Biochemist: The target is a DUF779 domain-containing protein from Actinomycetes: MDPRPLTPRERAVLDALLDSTDGTLRSQAAGVRVVGTCGCGCPSIDFEPGYGLGMTVRADAVVRGTPAGLFLYSVKDQRRGEVLGGIEWDSVEDTDPPEFPSPDLLDIPPRR

The starting nanobody, numbered sequentially along its chain, is: EVQLVESGGGLVQPGGSLRLSCAASGSTLRIVYMAWYRQAPGKGRELVAGIFGSGRLQYADSVKGRFTISRDNAKNTLYLQMNSLRPEDTAVYYCAFTYLDDATRDYYTYWGQGTLVTVSS

Computed backbone of the complex, before any changes:
Amino acid sequence: MDPRPLTPRERAVLDALLDSTDGTLRSQAAGVRVVGTCGCGCPSIDFEPGYGLGMTVRADAVVRGTPAGLFLYSVKDQRRGEVLGGIEWDSVEDTDPPEFPSPDLLDIPPRR
Amino acid sequence: EVQLVESGGGLVQPGGSLRLSCAASGSTLRIVYMAWYRQAPGKGRELVAGIFGSGRLQYADSVKGRFTISRDNAKNTLYLQMNSLRPEDTAVYYCAFTYLDDATRDYYTYWGQGTLVTVSS
């Protein structure tokens, strides 16, 4: 797909997840664009085409009162080192929302 | 102990096909990501294709239309069908699985040993 800006909801969720981290990836947040999506109706988004070395979960959240979750992951780029990779919607249920929940509905564990 | 075993590599002529397999064992935790990476001599490791626990797919631009990632959840096995192979695809191919312990919210990534694919006349 052609890259697009994050929606306001996607931006809000990214910012909330980054607030739970040690902040080392924060400087990348302004420059990320959505370069990949589920295509199947789930709200998951990718920030990088073609990932480098490994995928690392940097933050996660559980949707309050449900078994659904989501996580922010990073990838290693050969030139740039660790970069923001995307946000994956992670649910064991068969139904997915069309967008991420508001950050007010997320339980986000403290910085790891 | 989690173990990932890749197989299916070998020598093939340009334009040929190979199918890689990666069988995972040793954990009952939920798998949230599975991927194939490759590393050519003298180069860094790069993503080839990935599949999230949801079934969402990712492909490197260089392999789109030629490679197909798939999985068999009953067997905890990941596959990569590689068609229209080129000399540039020559590399050691590694699988990787990321597991989630839902109780602790800890994520664990494990790697296979690699399988060599050589595309040469």

Structural biologist: All structures and binding outcomes here are computed, not measured.

Biochemist: Would you expect F52R to help the nanobody engage the target?

Structural biologist: No, it is predicted to hinder engagement severely. F52, in CDR2, rests against target F71, Y73 and E88. Arginine forms salt bridges with target D46 and E88 and reaches Y51, but leaves F71 and Y73, while binder S54 loses its hydrogen bond to target E88. Charge pairing apparently cannot replace the ring's fit.

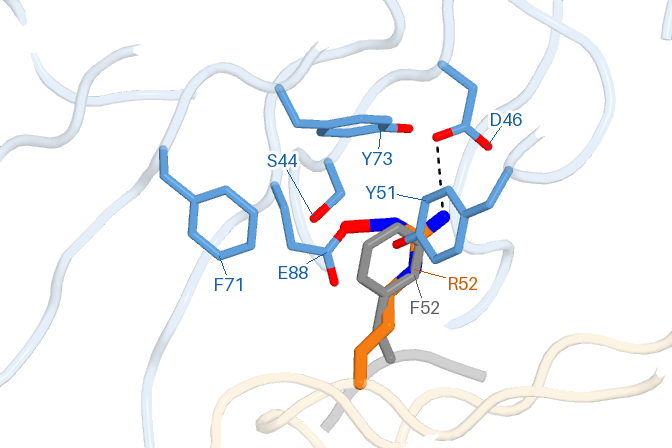
F52R is shown with the old side chain gray, the new one orange, and target residues including D46, F71, Y73 and E88 blue. Throughout, dashed lines are the polar contacts of just the one model drawn; a bond that most other predictions lack is treated as absent in the text.

Biochemist: Does V32Q/S54Y/T98G make it bind better?

Structural biologist: No, predicted binding is far worse. Originally, V32 in CDR1 grazes target F71 and D90, S54 hydrogen-bonds to target E88, and T98 in CDR3 touches target M55. The variant cannot be placed reliably, and no single replacement can be blamed.

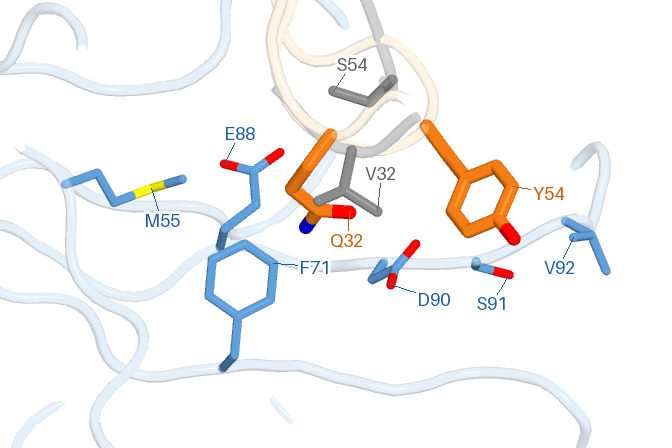
S54Y and V32Q appear with target F71, E88 and D90.

Biochemist: Should I prioritize Y107L when choosing binders to make?

Structural biologist: No, computed binding falls sharply. Y107, in CDR3, lies against target V57 and D60, and with leucine no dependable binding arrangement emerges. The shorter, branched side chain may fit this strand surface poorly.

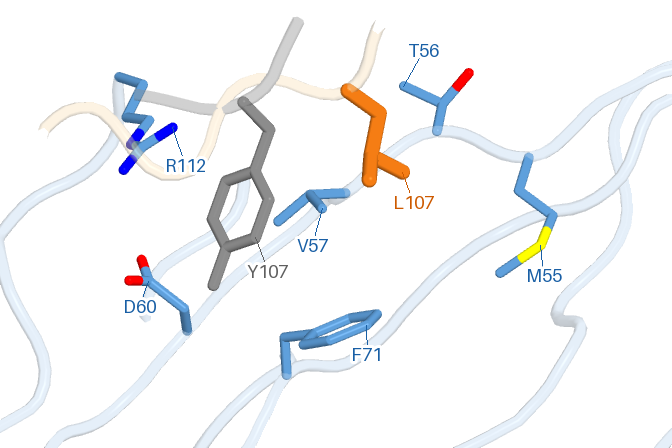
Y107L is drawn with target M55, T56, V57 and D60.

Biochemist: Does binding get worse or better with Y33F/F52K/Y107L?

Structural biologist: Much worse, the prediction says. Binder position 33 loses its contact with target M55, and K52 pairs with target E88 but abandons F71 and Y73. The nanobody shifts, and its framework R45 leaves target L53. L107 does settle against target M55, V57 and F71, which seems insufficient compensation.

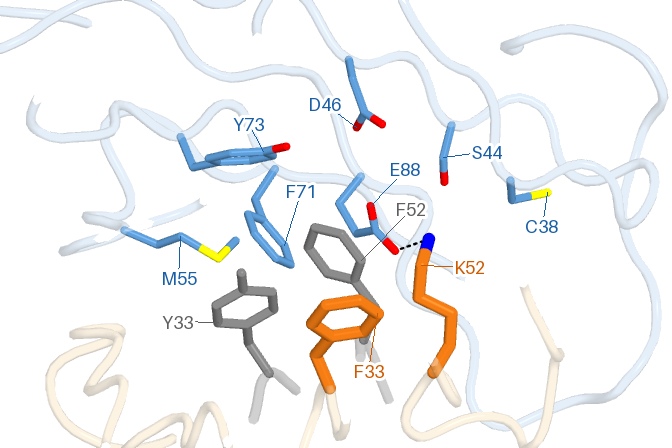
F52K and Y33F appear with target M55, F71, Y73 and E88.

Biochemist: Does F52Q/R56K/Y107F lose or gain affinity relative to the working design, still our starting sequence?

Structural biologist: It loses a great deal of predicted affinity. Besides altering the aromatic contacts at binder 52 and 107, it replaces CDR2's R56, which lies along target C38 and S44 and forms salt bridges with D46 and E88. Lysine keeps the charge, but without a trustworthy structure I cannot say whether those bridges survive.

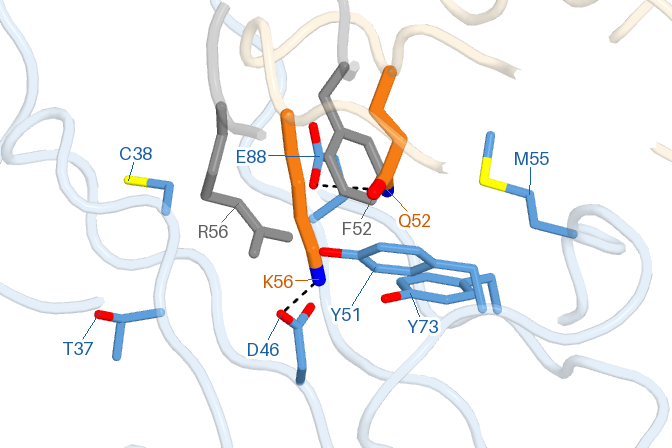
R56K and F52Q are drawn with target C38, D46, Y73 and E88.

Biochemist: Would you expect F52Q alone to help?

Structural biologist: No, I expect it to hinder binding badly, and the complex is again uncertain. This replacement is damaging even without the other two, plausibly because a polar amide substitutes poorly for a ring beside target F71 and Y73.

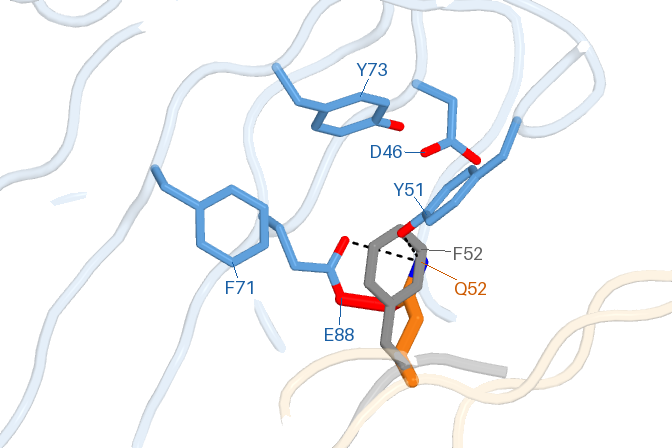
F52Q is shown among target F71, Y73 and E88.

Biochemist: Does Q58L/D102E/T109D improve binding?

Structural biologist: No, predicted binding stays about the same. L58 in CDR2 touches target Y51 as glutamine does. In CDR3, position 102 still lacks a steady partner and 109 still only brushes target M55. New contacts elsewhere, including a hydrogen bond from binder Y37 to the target's G54 backbone, bring no clear gain, so the working design stays.

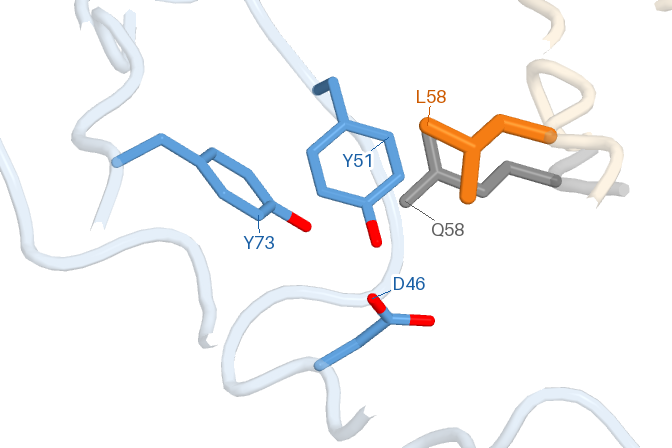
Q58L appears with target D46, Y51 and Y73.

Biochemist: Should I prioritize R56S?

Structural biologist: Yes, predicted binding rises, and this becomes the working design. Serine keeps the contact with target C38 and hydrogen-bonds to E88, giving up arginine's salt bridges. A small polar group seems sufficient here, though the contacts do not explain why it does better.

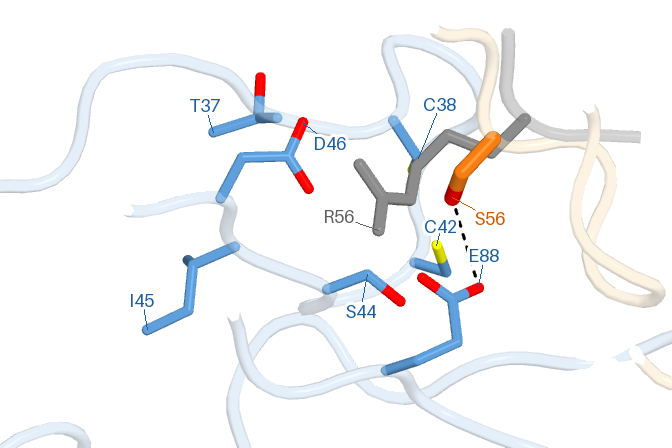
R56S is drawn with target C38, S44, D46 and E88.

Biochemist: From there, is binding worse or better with F52P/S56E/Y59F?

Structural biologist: It is predicted to be far worse, with no reliable placement. Proline removes the binder's ring at 52 and constrains its backbone, while E56 puts negative charge where serine meets target E88. Either could hurt. Binder Y59 only skims target Y51, but the effects cannot be separated.

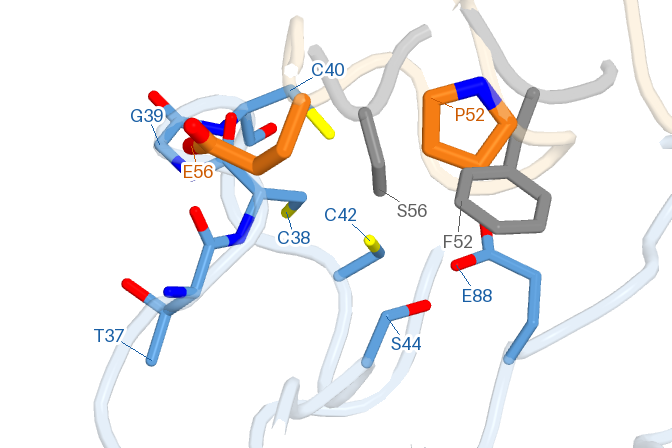
S56E and F52P are overlaid on the earlier design's pose, with target C38, S44 and E88.

Biochemist: Does S56R/T98F/T109S lose or gain affinity?

Structural biologist: It gains predicted affinity, and all three replacements carry forward. R56 recovers its salt bridges, F98 covers target G54 as well as M55, and S109 has no steady contact. The nanobody shifts: its Q58 now hydrogen-bonds to target D46, its V32 meets target F71, and its Y107 trades target D60 for T56. A flat ring may suit the backbone that glycine leaves exposed, but this step does not isolate F98.

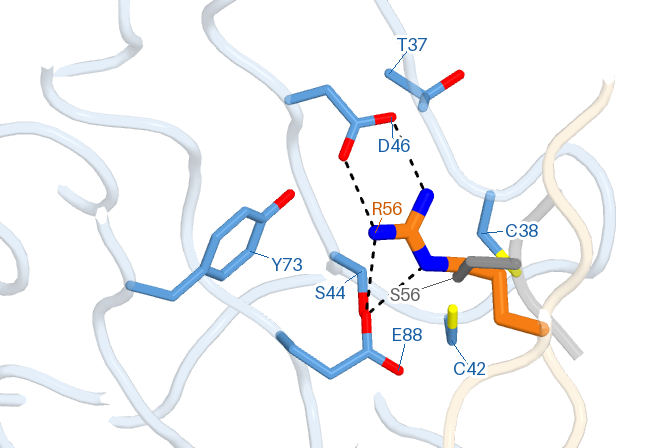
S56R appears with target C38, S44, D46 and E88.

Biochemist: Would you expect F98M to help engagement?

Structural biologist: No, modelled engagement is far weaker. Methionine touches target M55, V57 and F71 but leaves G54, and the hydrogen bond from binder Q58 to target D46 disappears. This suggests that the ring's shape and position matter more than hydrophobic contact alone.

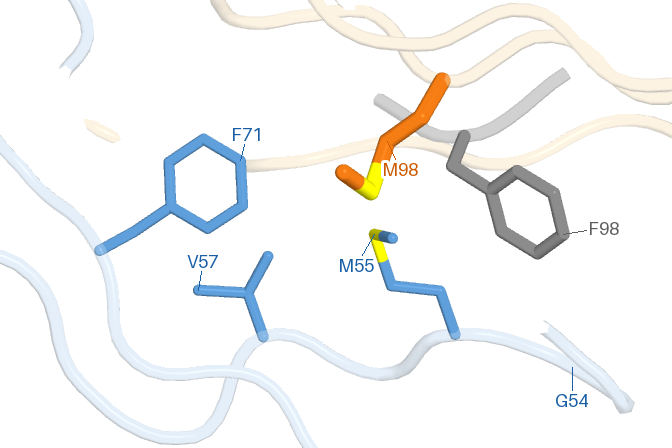
F98M is shown with target G54, M55, V57 and F71.

Biochemist: Does Q58K/F98V/Y107H make it bind better?

Structural biologist: No, computed binding is much worse. K58 makes a salt bridge with target D46, but V98 hardly reaches the target, and H107 keeps target V57 while losing T56. Binder Y37 also loses its hydrogen bond to target G54. Reduced packing may outweigh the new charge pair.

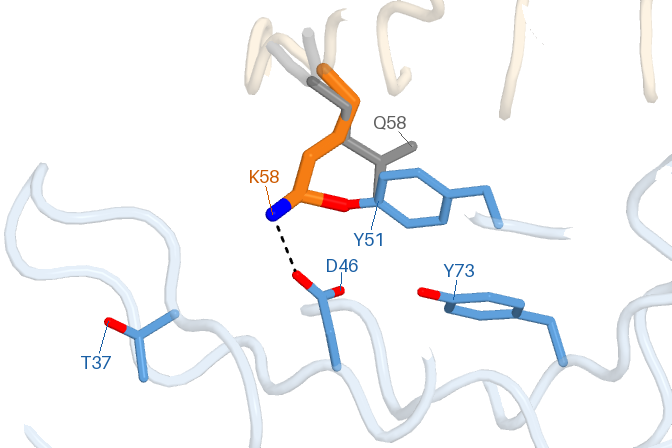
Q58K is drawn with target D46, Y51 and Y73.

Biochemist: Should I prioritize Y107M?

Structural biologist: Yes, predicted binding rises, and M107 joins the working design. It retains target T56 and V57 and adds M55. Binder T104 gains a backbone hydrogen bond to target R112, although some framework packing against target G54 is lost. A flexible, unbranched chain may follow this surface better than tyrosine or leucine, though the leucine result comes from a different background.

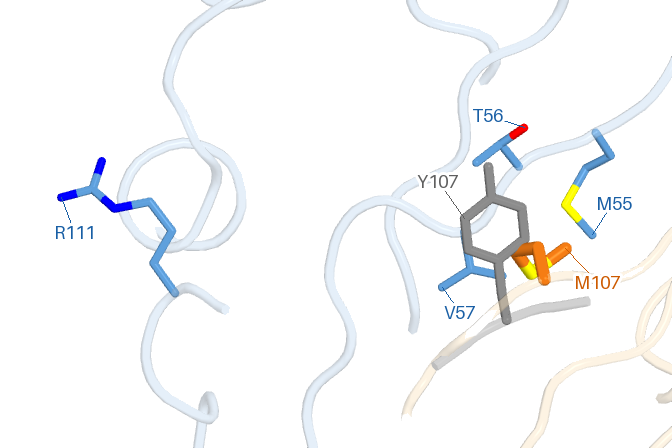
Y107M appears with target M55, T56 and V57.

Biochemist: Is binding worse or better with Y59S/F98R/R105S?

Structural biologist: Far worse, by prediction, and the variant's position is unclear. It puts a charge where F98 covers target G54, and removes CDR3's R105, which pairs with target D60 and rests against P109. Both changes could contribute, even though R105 sits near the like-charged target R112.

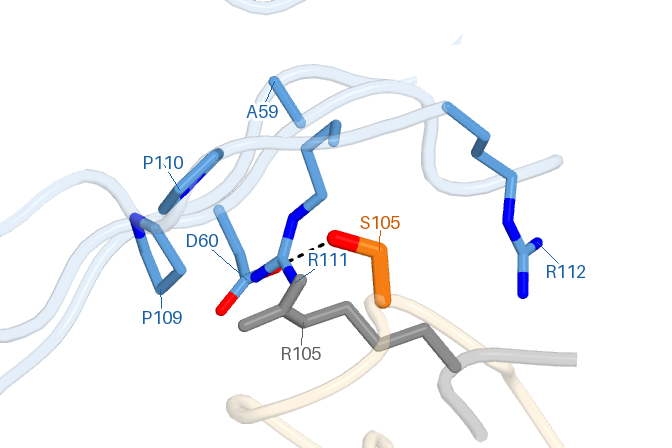
R105S is shown with target D60, P109 and R112.

Biochemist: Does F52L lose or gain affinity against the working design?

Structural biologist: Predicted affinity drops steeply. Leucine touches target M55 and E88 but loses Y73, and the hydrogen bonds from binder Q58 and T104 go too. Since leucine is also hydrophobic, I infer that this site favors the ring's size and flatness.

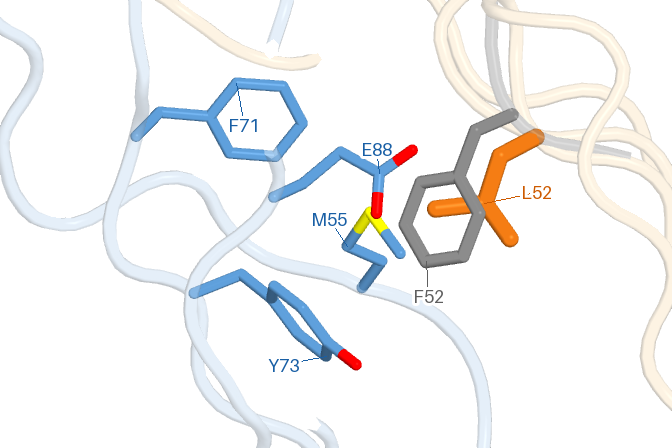
F52L is drawn with target M55, F71, Y73 and E88.

Biochemist: Would you expect F52E to help?

Structural biologist: No, it is expected to hinder binding greatly, and no convincing complex emerges. F52 lies against target Y73 and E88, so glutamate would probably both forfeit aromatic packing and repel the neighboring acid.

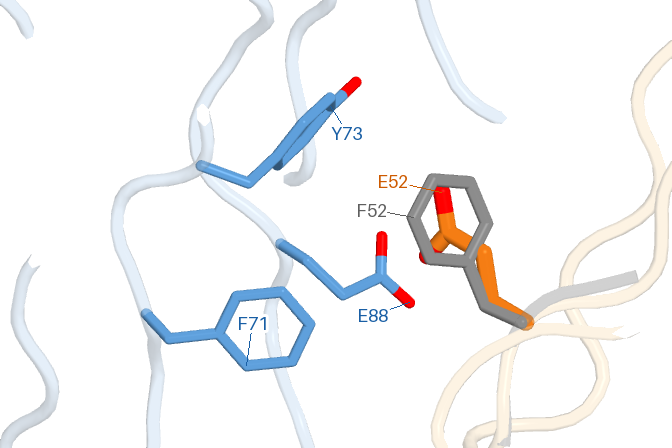
F52E is overlaid on the earlier design's pose, with target F71, Y73 and E88.

Biochemist: Does Y59D/F98D/R105D improve binding?

Structural biologist: No, predicted binding is far worse. D98 removes the ring over target G54, and D105 reverses the charge facing target D60. Lost packing and repulsion are plausible causes, but the structure is too uncertain to confirm either.

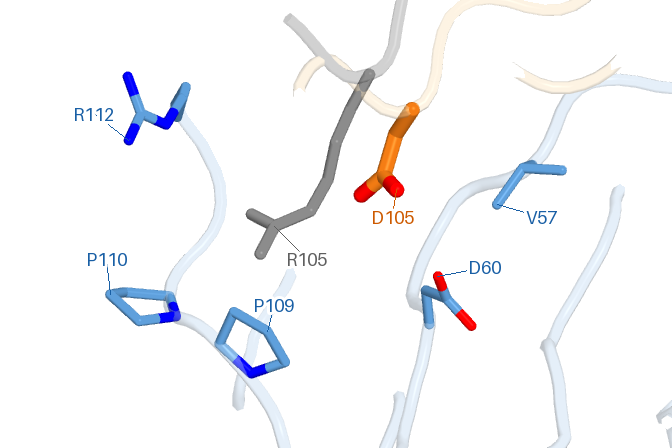
R105D appears with target D60, P109 and R112.

Biochemist: Which design comes out best overall?

Structural biologist: The one carrying T98F/Y107M/T109S, with arginine restored at 56. It has a confidently modelled interface and is predicted to bind far better than the start: EVQLVESGGGLVQPGGSLRLSCAASGSTLRIVYMAWYRQAPGKGRELVAGIFGSGRLQYADSVKGRFTISRDNAKNTLYLQMNSLRPEDTAVYYCAFFYLDDATRDMYSYWGQGTLVTVSS

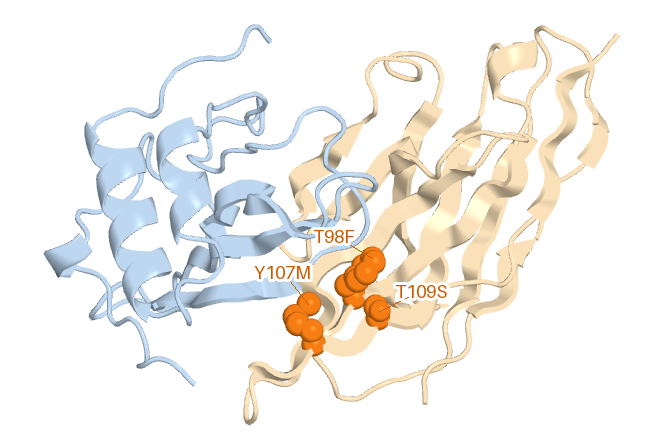
The final complex shows the target pale blue and the binder pale orange, with side chains that differ from the start as orange spheres.

Biochemist: What does this target want from a binder?

Structural biologist: The predictions favor well-fitted nonpolar side chains: phenylalanine at binder 52 against target Y73 and E88, phenylalanine at 98 over target G54, and methionine at 107 along target M55, T56 and V57. Binder V32, Y33, Y37, R45 and L47 add packing along the target loop from Y51 to M55.

Around these, the favored design meets the target's acids with positive or polar groups: binder R30 with target D90, S54 with target E88, Q58 with target D46, R56 with both of those, and R105 with target D60. Their individual worth is less certain, and serine also serves at binder 56.

The predictions argue against replacing binder F52, even with leucine, and against methionine at 98 or leucine at 107. Variants that trade packing for salt bridges, or put acids opposite the target's acids, also fare poorly.